# Fitting a nanobody to the helices of an iron-containing redox enzyme family protein

A phenylalanine projects from one helix of the target, a bacterial protein of the iron-containing redox enzyme family, and several side chains of the starting nanobody gather around its ring. The site also offers smaller hydrophobic residues, a pair of arginines and some glutamates. Nothing here is measured: every structure and every effect on binding is predicted.

Target sequence: MTVMHATPVSIRREEIEKMASSVFRHEALRNDFYERWTTRSLPAEEVRVFAVEYLTRTIRTSEMVALSVVNTADRAARTECVKNLFSEYGGGDPEKVHLTLLENFLADLLGRVSGYSVTIDELYHESPLPSTLAFSSGQRALFTSADQRVVQGALLAQEWLAYSMMVRLYEGFRNYKSYYSSEEEFHEHCEYFYVHIGEAEKEHRIQAVESAAHVCTDPTDLARVQVGFDGFLDLTVEYWRGVEARMRAAGGLEFRAHANAVPAARAR

Starting nanobody sequence: QLQLVESGGGLVQAGGSLRLSCTASGSAFVMGWFRQGPGKEREFVAVILVAVDETYYVDSVKGRFTISRDNAKNTLYLQMNSLKSEDTAVYYCAAIASVDSGNPYWGKGTRVTVSS

Co-folded model of the target and the binder:
């Protein structure tokens, strides 16, 4: 006789991993931003859009993990969230603090493409897109949900998306090798990617599956985890759509094509 | 920037005890201890959530290790009893200053060697 008992942890892990792996086929990783970013190097105006919006999005990631600790009452799940919070890129090396690596990467890239020195402060002072602000507020709403299963779904999406996002961003960054004097110099500036593709990111994915499994004991719980997971991915889709749309407007080829068609009388 | 300084590591015989200390330069939301044994990954040992005064331990140390704080001194302790050779590791103090940032800070570590 089948009764409504908790599903064994190993089976819950398998179902959560199945959900998490769907990120690889999701529009959050397969969209026009990544197509644009990975196809060729981009002009300074487009790189500036990326730098501002990516900085704004990315600086809140650790806060979201901290909120998952606060907003996950199940002690076993909370233990995994704590482990996730302390999983350190670069093996805990204080010289490899991920915020410092991010800031150095963005300022260096934009400076080289622009042809002059760019300070991180000017990126912090630019107004981000409404779609980026909506992502920030939306993710915070997920991570402060009263339903810990929604919190865990959002964390699962965040951690499983992060690895593939870093791989895709690195693929596009390779189109900028000509801005560096040698392969050695280029690889020195890949440290942001290398530390984020390493062992800590794998630990984050494992810990996110473990924590979600502890709050997911039946199909109802799994559906609530799915709500948080899908919610984070949907916010991510709208975020990248906003970035790509602004990059297209700023890049000028499409705009210049329209301008050239309209002002044919301005052949100079 | 939160600075963390560990002390109290050393050589001890199996079955013995050690007390580790970690002094923080400011307040923290979460503080804890992690360890890395030879050729092993860094692992969670114990943490205290400061605001709610809740403690969490890895199963292998429950009943043997006790995490505690001295609020007045911003000092975290790890009392380690009934030490085993498996406890040999570099022990790292770790902390998160506030929920708003979520960035972990790490000490340089203190070595604990448990001899048989």
């Amino acid at each position: 006789m089948t009764v409504m008992h908790a599903t064994p942890v190993s089976i819950r892990r398998e179902e959560i991993e199945k959900m998490a792996s769907s990120v690889f086929r999701h529009e959050a990783l397969r969209n026009d931003f990544y197509e644009r970013w990975t196809t060729r190097s981009l002009p300074a105006e487009e790189v500036r859009v990326f730098a501002v919006e990516y900085l704004t999005r990315t600086i809140r990631t650790s806060e979201m993990v901290a909120l998952s600790v606060v907003n996950t009452a199940d002690r076993a799940a909370r233990t995994e969230c704590v482990k996730n919070l302390f999983s350190e890129y670069g093996g805990g090396d204080p010289e490899k603090v991920h915020l410092t690596l991010l800031e150095n990467f963005l300022a260096d890239l934009l400076g080289r493409v622009s042809g002059y020195s760019v300070t991180i402060d000017e990126l912090y002072h630019e107004s981000p897109l409404p779609s980026t602000l909506a992502f920030s507020s939306g993710q915070r709403a997920l991570f402060t949900s009263a339903d810990q299963r929604v919190v865990q779904g959002a964390l699962l999406a965040q951690e499983w998306l992060a690895y593939s996002m870093m791989v895709r961003l690195y693929e596009g960054f390779r189109n900028y090798k000509s801005y560096y004097s040698s392969e050695e110099e280029f690889h020195e500036h890949c440290e942001y990617f290398y530390v984020h593709i390493g062992e800590a990111e794998k630990e984050h994915r494992i810990q996110a599956v473990e924590s979600a499994a502890h709050v997911c004991t039946d199909p109802t719980d799994l559906a609530r985890v799915q709500v948080g997971f899908d919610g984070f991915l949907d916010l991510t889709v709208e975020y990248w759509r906003g970035v790509e749309a602004r990059m297209r407007a700023a890049g000028g080829l499409e705009f210049r094509a329209h301008a050239n068609a309209v002002p044919a009388a301005r052949a100079r | 920037q939160l600075q963390l300084v560990e002390s109290g590591g050393g050589l001890v015989q199996a079955g013995g005890s050690l007390r580790l200390s970690c002094t923080a330069s400011g307040s923290a939301f979460v503080m804890g201890w992690f360890r890395q044994g030879p050729g092993k990954e860094r692992e969670f040992v114990a943490v205290i959530l400061v605001a709610v005064d809740e403690t969490y331990y890895v199963d292998s140390v429950k009943g043997r290790f006790t995490i505690s704080r001295d609020n007045a001194k911003n000092t975290l302790y790890l009392q380690m009893n009934s030490l085993k050779s498996e406890d040999t590791a570099v022990y790292y103090c770790a902390a998160i200053a506030s929920v708003d940032s979520g960035n972990p800070y790490w000490g340089k570590g203190t070595r604990v060697t448990v001899s048989s």

Residues are numbered sequentially along each chain, without an antibody numbering scheme. Each step makes one or two substitutions in the best design so far, called the reference, and is judged against it.

## The phenylalanine and the arginine pair

Would changing the binder's isoleucine 96 to leucine disrupt binding? Yes, predicted binding is severely disrupted, and the starting design remains the reference. Ile96 rests against the target's Leu85 and Phe86, whereas the leucine variant cannot be placed reliably on the target. The two side chains have the same size and similar hydrophobicity, but isoleucine branches at the beta carbon, next to the backbone, and leucine one carbon farther out. Shape probably matters here.

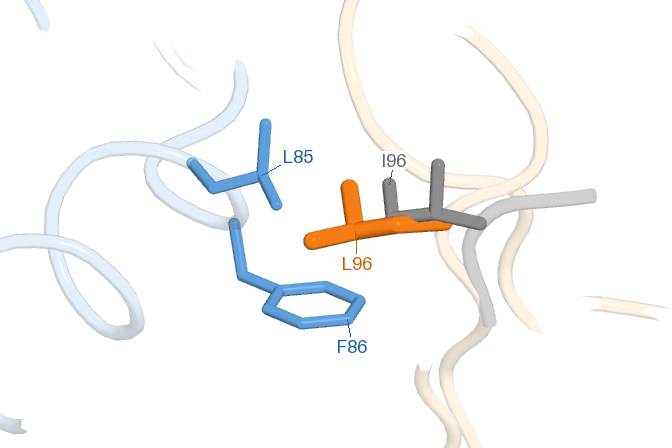
Isoleucine 96 to leucine, overlaid on the earlier pose, with the old side chain gray, the new one orange and the target's Leu85 and Phe86 blue. Here and below, any dashes link polar atoms that lie close in one sampled model; a bond that most other predictions lack is treated as absent in the text.

A colleague thinks that changing the binder's glutamate 54 to alanine weakens binding; do you agree? The prediction sides with the colleague by a wide margin, so glutamate stays. Glu54 forms salt bridges with the target's Arg75 and Arg78. Alanine has neither the charge nor the reach to do so, and no dependable bound arrangement emerges. The lost charge pairing is the likely cause.

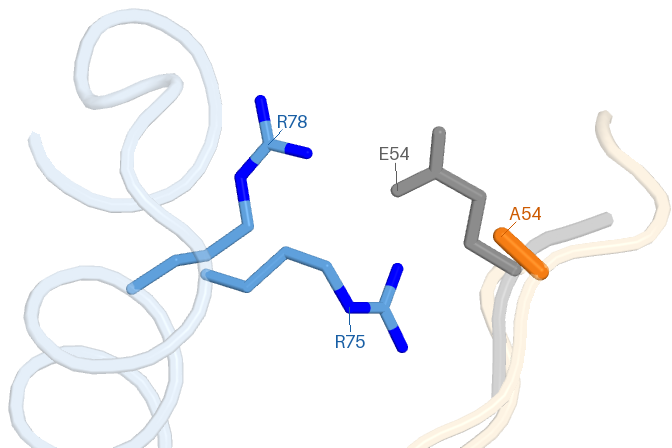
Glutamate 54 to alanine, overlaid on the earlier pose beside the target's Arg75 and Arg78.

## Along the binder's third loop

Does pairing valine 52 to leucine with asparagine 103 to tyrosine raise, lower or preserve the binder's affinity? It raises predicted affinity, and both substitutions enter the reference. Val52 has no consistent target contact, and Leu52 only grazes the target's Arg78. Asn103 hydrogen-bonds to the target's Ser62, while Tyr103 lies against both Ser62 and Glu95. Elsewhere, the binder's Arg42 loses a hydrogen bond to the target backbone at Gly91. The broad aromatic ring may cover this surface better than a small amide does, but the two substitutions arrive together, so neither can take the credit alone.

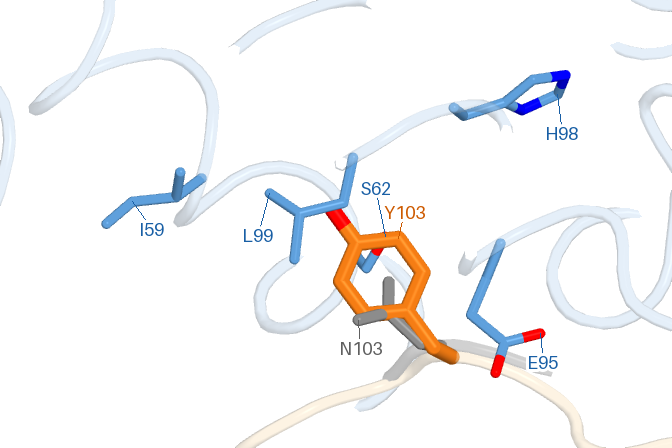
Asparagine 103 to tyrosine among the target's Ile59, Ser62, Glu95, His98 and Leu99.

Does changing tyrosine 103 to proline make this nanobody a weaker binder? Yes, it is predicted to be weaker, and tyrosine is kept. The contacts with the target's Ser62 and Glu95 give way to proline contacts with Tyr89 and Val97. The binder's Arg42 also gains hydrogen bonds to the target backbone at Gly91 and Gly92, so new contacts do not guarantee a better design. Proline may bend the loop unfavorably here, or the contact with Ser62 may be worth more than its replacements.

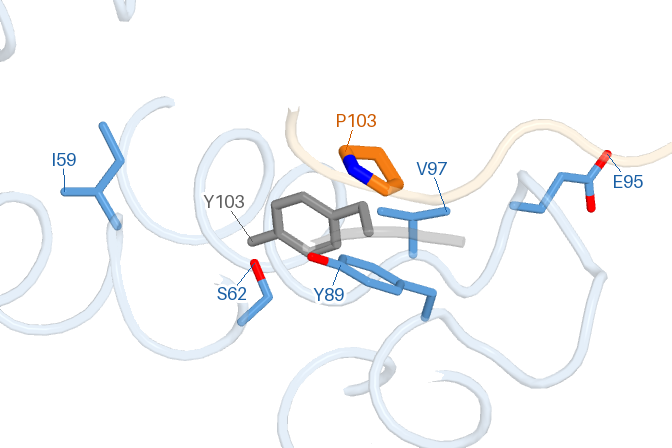
Tyrosine 103 to proline with the target's Ile59, Ser62, Tyr89, Glu95 and Val97.

Does the nanobody bind better with proline 104 changed to asparagine? No, its modelled binding is far worse, and the reference stands. Pro104 sits against the target's Phe86, but the asparagine variant has no trustworthy pose. Proline both restrains the backbone and presents a nonpolar ring that suits an aromatic partner. A flexible, polar residue plausibly gives up both advantages.

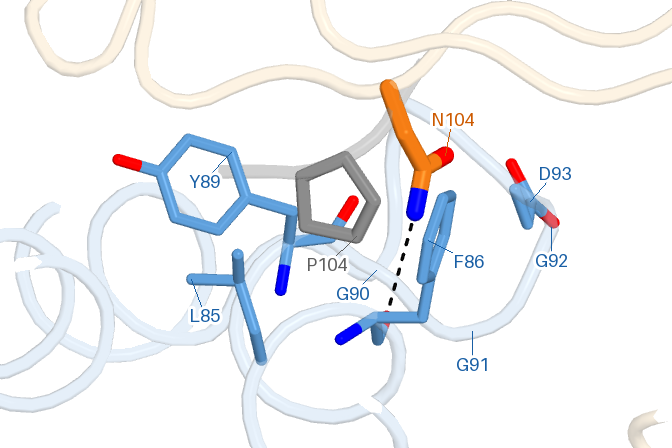
Proline 104 to asparagine near the target's Leu85, Phe86 and the stretch from Tyr89 to Asp93.

Briefly, what does the binder's proline 104 to tryptophan do to binding? It greatly impairs predicted binding and is set aside. Where proline meets the target's Phe86, tryptophan might seem able to supply ample nonpolar surface, yet again no convincing complex forms. With both a polar and a large aromatic replacement faring badly, the position seems to need proline's compact shape or its hold on the backbone.

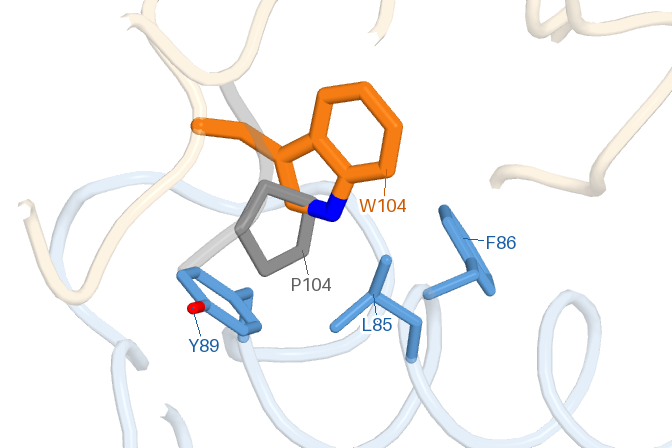
Proline 104 to tryptophan beside the target's Leu85, Phe86 and Tyr89.

Would changing the binder's aspartate 100 to tyrosine and glycine 102 to histidine disrupt binding? Yes, computed binding falls sharply, and neither is kept. Asp100 lies near the target's Glu63, a like charge, whereas Tyr100 leans on Glu63 and hydrogen-bonds to the target's Arg140. Gly102 skims the target's Ser62, Glu63, Ala66 and Leu85, while His102 meets Ile59 and Leu99.

These contacts sound attractive, but the whole binder shifts. It picks up contacts with the target's Tyr89 and Ala66 while its Pro104 leaves the target's Phe86. One reading is that there is too little room for a side chain at position 102, although the paired substitutions leave the cause open.

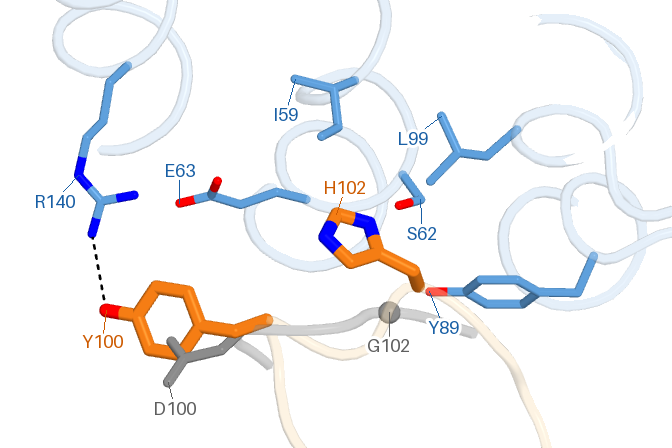
Aspartate 100 to tyrosine and glycine 102 to histidine, with the old binder overlaid on the new pose, near the target's Ile59, Ser62, Glu63, Tyr89, Leu99 and Arg140.

Is it true, as a colleague suspects, that the nanobody binds more poorly with tyrosine 105 changed to asparagine? Yes, predicted binding is poorer, so Tyr105 remains. The tyrosine only brushes the target's Glu95, and asparagine finds no lasting partner. Meanwhile the binder's Tyr103 gains contact with the target's Leu99, and its Asp100 is no longer close to the target's Glu63. These contacts do not explain the decline.

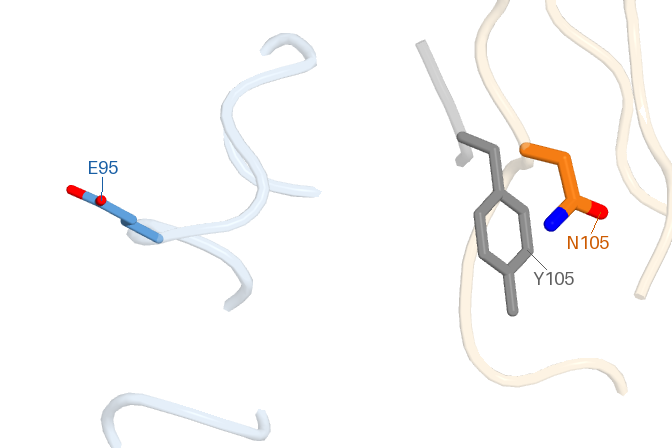
Tyrosine 105 to asparagine beside the target's Glu95.

Is affinity raised, lowered or preserved when the binder combines aspartate 100 to histidine with proline 104 to aspartate? Expected affinity is lowered a great deal, and the reference is unchanged. Histidine would remove the like-charge pairing with the target's Glu63, but aspartate puts a charge where proline meets the target's Phe86. The variant's placement is too uncertain to read new contacts from it. Losing proline could be enough, given the other substitutions at 104, and the effect of histidine alone is unknown.

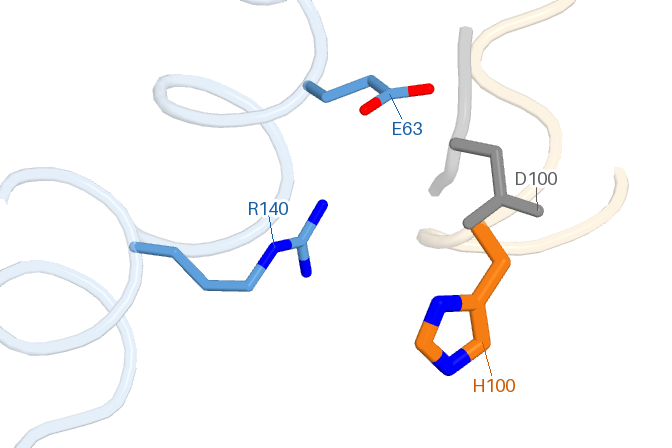
Aspartate 100 to histidine with the target's Glu63 and Arg140.

## Hydrophobic contacts on the helices

Does changing leucine 49 to isoleucine make the nanobody a weaker binder? No, it is predicted to be a stronger one, and Ile49 joins the reference. Both side chains nestle against the target's Val69 and Arg78. Arginine can be a partner for hydrophobic residues because its charged tip sits on a hydrocarbon stem. The unchanged partners do not account for the gain, though moving the branch may refine the fit.

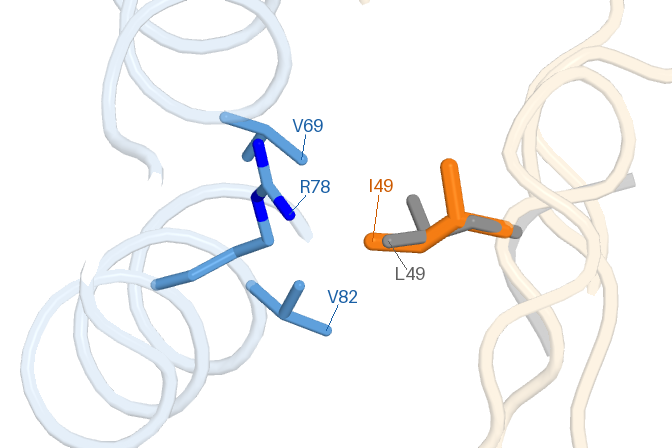
Leucine 49 to isoleucine among the target's Val69, Arg78 and Val82.

Does the nanobody bind better with isoleucine 96 changed to valine? Yes, modelled binding is better, and Val96 is carried forward. Valine keeps the contacts with the target's Leu85 and Phe86 despite being one carbon smaller. It also shares isoleucine's beta branch, which leucine lacks. Together, the three residues suggest a snug space that favors branching near the backbone and little bulk beyond it.

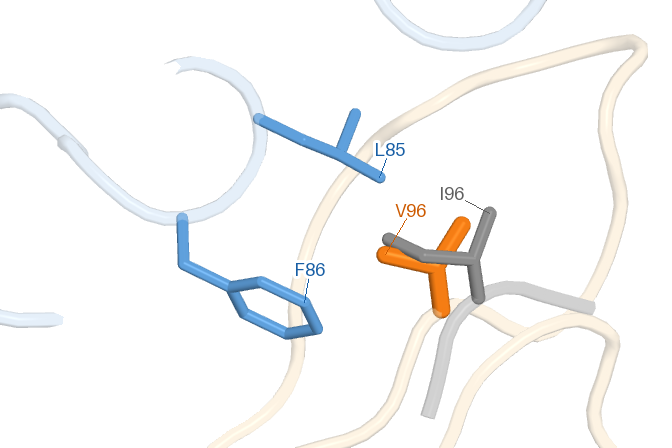
Isoleucine 96 to valine beside the target's Leu85 and Phe86.

## The helix from Ser62 to Val70

In brief, how does binding respond to the binder's glycine 102 to arginine together with tyrosine 103 to asparagine? Predicted binding is badly impaired, and both are dropped. Gly102 lightly touches the target's Ser62, Ala66 and Leu85, while Arg102 makes a backbone hydrogen bond with Ser62. Position 103 trades the target's Ser62 for Val97, and the binder's Phe29 loses contact with the target's Val69. Once more a variant with a large residue at 102 fares poorly, which fits a need for glycine, but the loss of tyrosine could also contribute.

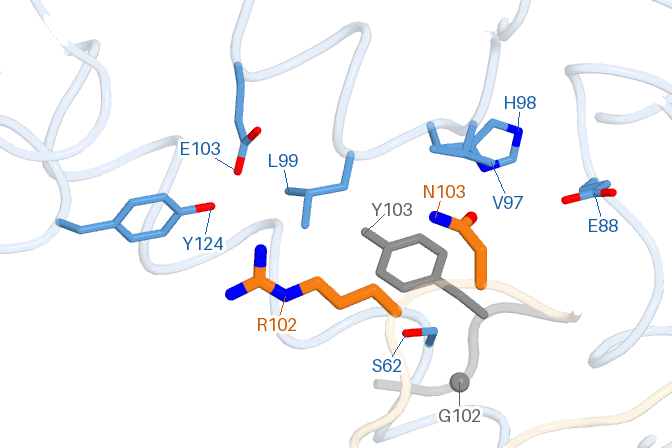
Glycine 102 to arginine and tyrosine 103 to asparagine, with the old binder overlaid on the new pose, near target residues including Ser62, Glu88, Val97 and Leu99.

Would changing the binder's phenylalanine 29 to isoleucine and valine 99 to asparagine disrupt binding? Yes, the computed loss is large, and the reference keeps both original residues. Phe29 spreads across the target's Ala66, Val69 and Val70, while Ile29 scarcely reaches Ala66. Val99 covers the target's Ala66 and Leu67, while Asn99 makes no stable contact. Uncovering this hydrophobic strip probably explains the result, though the share of each substitution cannot be separated.

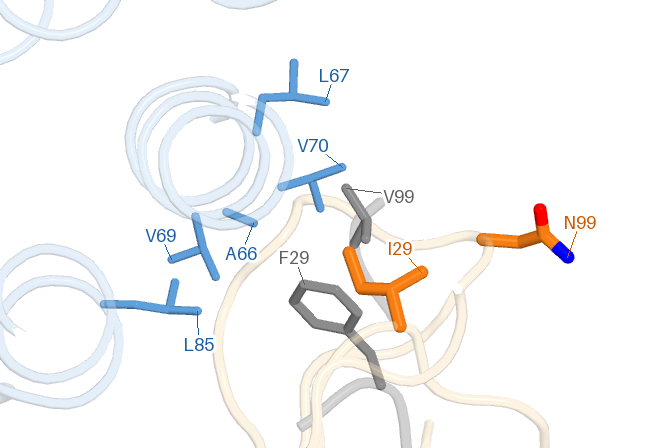
Phenylalanine 29 to isoleucine and valine 99 to asparagine with the target's Ala66, Leu67, Val69, Val70 and Leu85.

A colleague expects the binder's serine 101 to leucine to weaken binding; what is your view? Predicted binding is comparable, and the reference retains serine. Ser101 makes only glancing contact with the target's Ser62 and Glu63, and Leu101 has no steady partner, although the binder's Trp106 gains contact with the target's Glu88. The extra hydrophobic surface of leucine presumably achieves little because it has nothing to rest on.

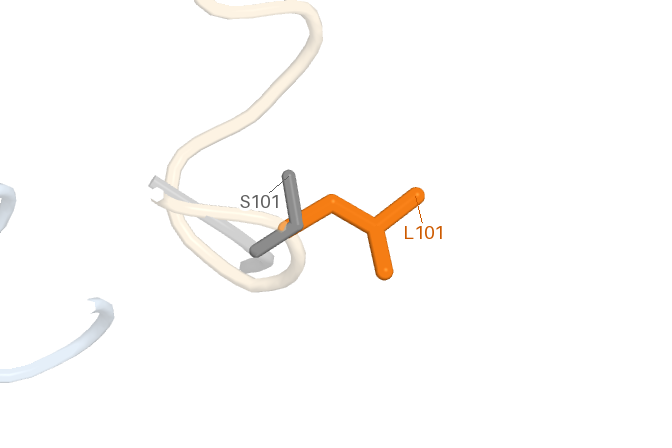
Serine 101 to leucine, with no target residue near enough to be drawn.

Does changing the binder's aspartate 100 to asparagine raise, lower or preserve binding? It roughly preserves predicted binding, so Asp100 stays. Asparagine is similar in shape but neutral, and it replaces the like-charge approach to the target's Glu63 with faint contacts to Arg60 and Glu63. The apparent repulsion therefore seems to cost little, perhaps because water screens it.

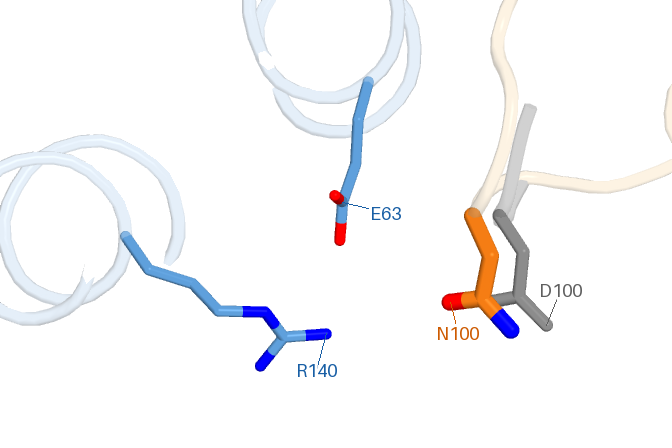
Aspartate 100 to asparagine near the target's Glu63 and Arg140.

## Beside Arg75 and Arg78

Does changing tyrosine 56 to aspartate make the nanobody a weaker binder? No, expected binding is about the same, and the reference keeps tyrosine. Tyr56 lies along the target's Arg75 and Arg78 and hydrogen-bonds to Arg78. Asp56 instead forms salt bridges with both, while the binder's Phe29 loses contact with the target's Val69. Arginine pairs well with aromatic rings as well as carboxylates, and here the two appear to be a fair exchange.

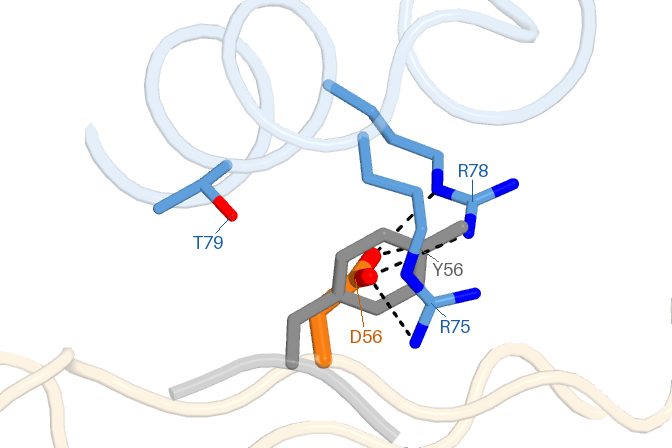
Tyrosine 56 to aspartate beside the target's Arg75, Arg78 and Thr79.

## The interface as a whole

The best design of the series carries leucine 49 to isoleucine, valine 52 to leucine, isoleucine 96 to valine and asparagine 103 to tyrosine. Its predicted binding is far better than that of the starting design, and its interface is modelled with confidence.

Its sequence: QLQLVESGGGLVQAGGSLRLSCTASGSAFVMGWFRQGPGKEREFVAVIIVALDETYYVDSVKGRFTISRDNAKNTLYLQMNSLKSEDTAVYYCAAVASVDSGYPYWGKGTRVTVSS

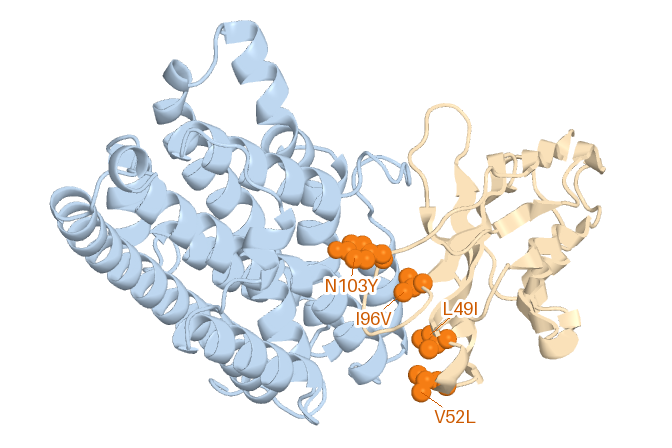
The whole final complex, with the target pale blue, the binder pale orange and the side chains that differ from the start as orange spheres.

The predictions favor a binder that encloses the target's Phe86 in closely fitting nonpolar side chains. Binder positions 96 and 104 are sensitive parts of this enclosure: a small beta-branched valine does best at 96, and proline at 104. Val30, Phe34, Ala94 and Trp106 complete it, and Phe44 and Val47 cover the same target helix around Val82, though none of these is varied here.

At the target's Arg75 and Arg78, the favored binder keeps a negative charge at 54, offers either tyrosine or aspartate at 56, and places isoleucine at 49. Along the target's helix from Ser62 to Val70, it presents hydrophobic Phe29 and Val99, a glycine at 102 and an aromatic Tyr103, with Tyr105 retained nearby. The support for Phe29, Val99 and Gly102, like that for Leu52, comes only from paired substitutions.

The predictions argue against leucine at 96, alanine at 54, proline at 103, asparagine at 105 and replacing Pro104, and more tentatively against bulk at 102 or uncovering the hydrophobic strip. They offer little reward for neutralizing Asp100 or enlarging Ser101. What they favor is keeping the charge pairing and the loop's shape while making small adjustments to hydrophobic side chains that already touch the target.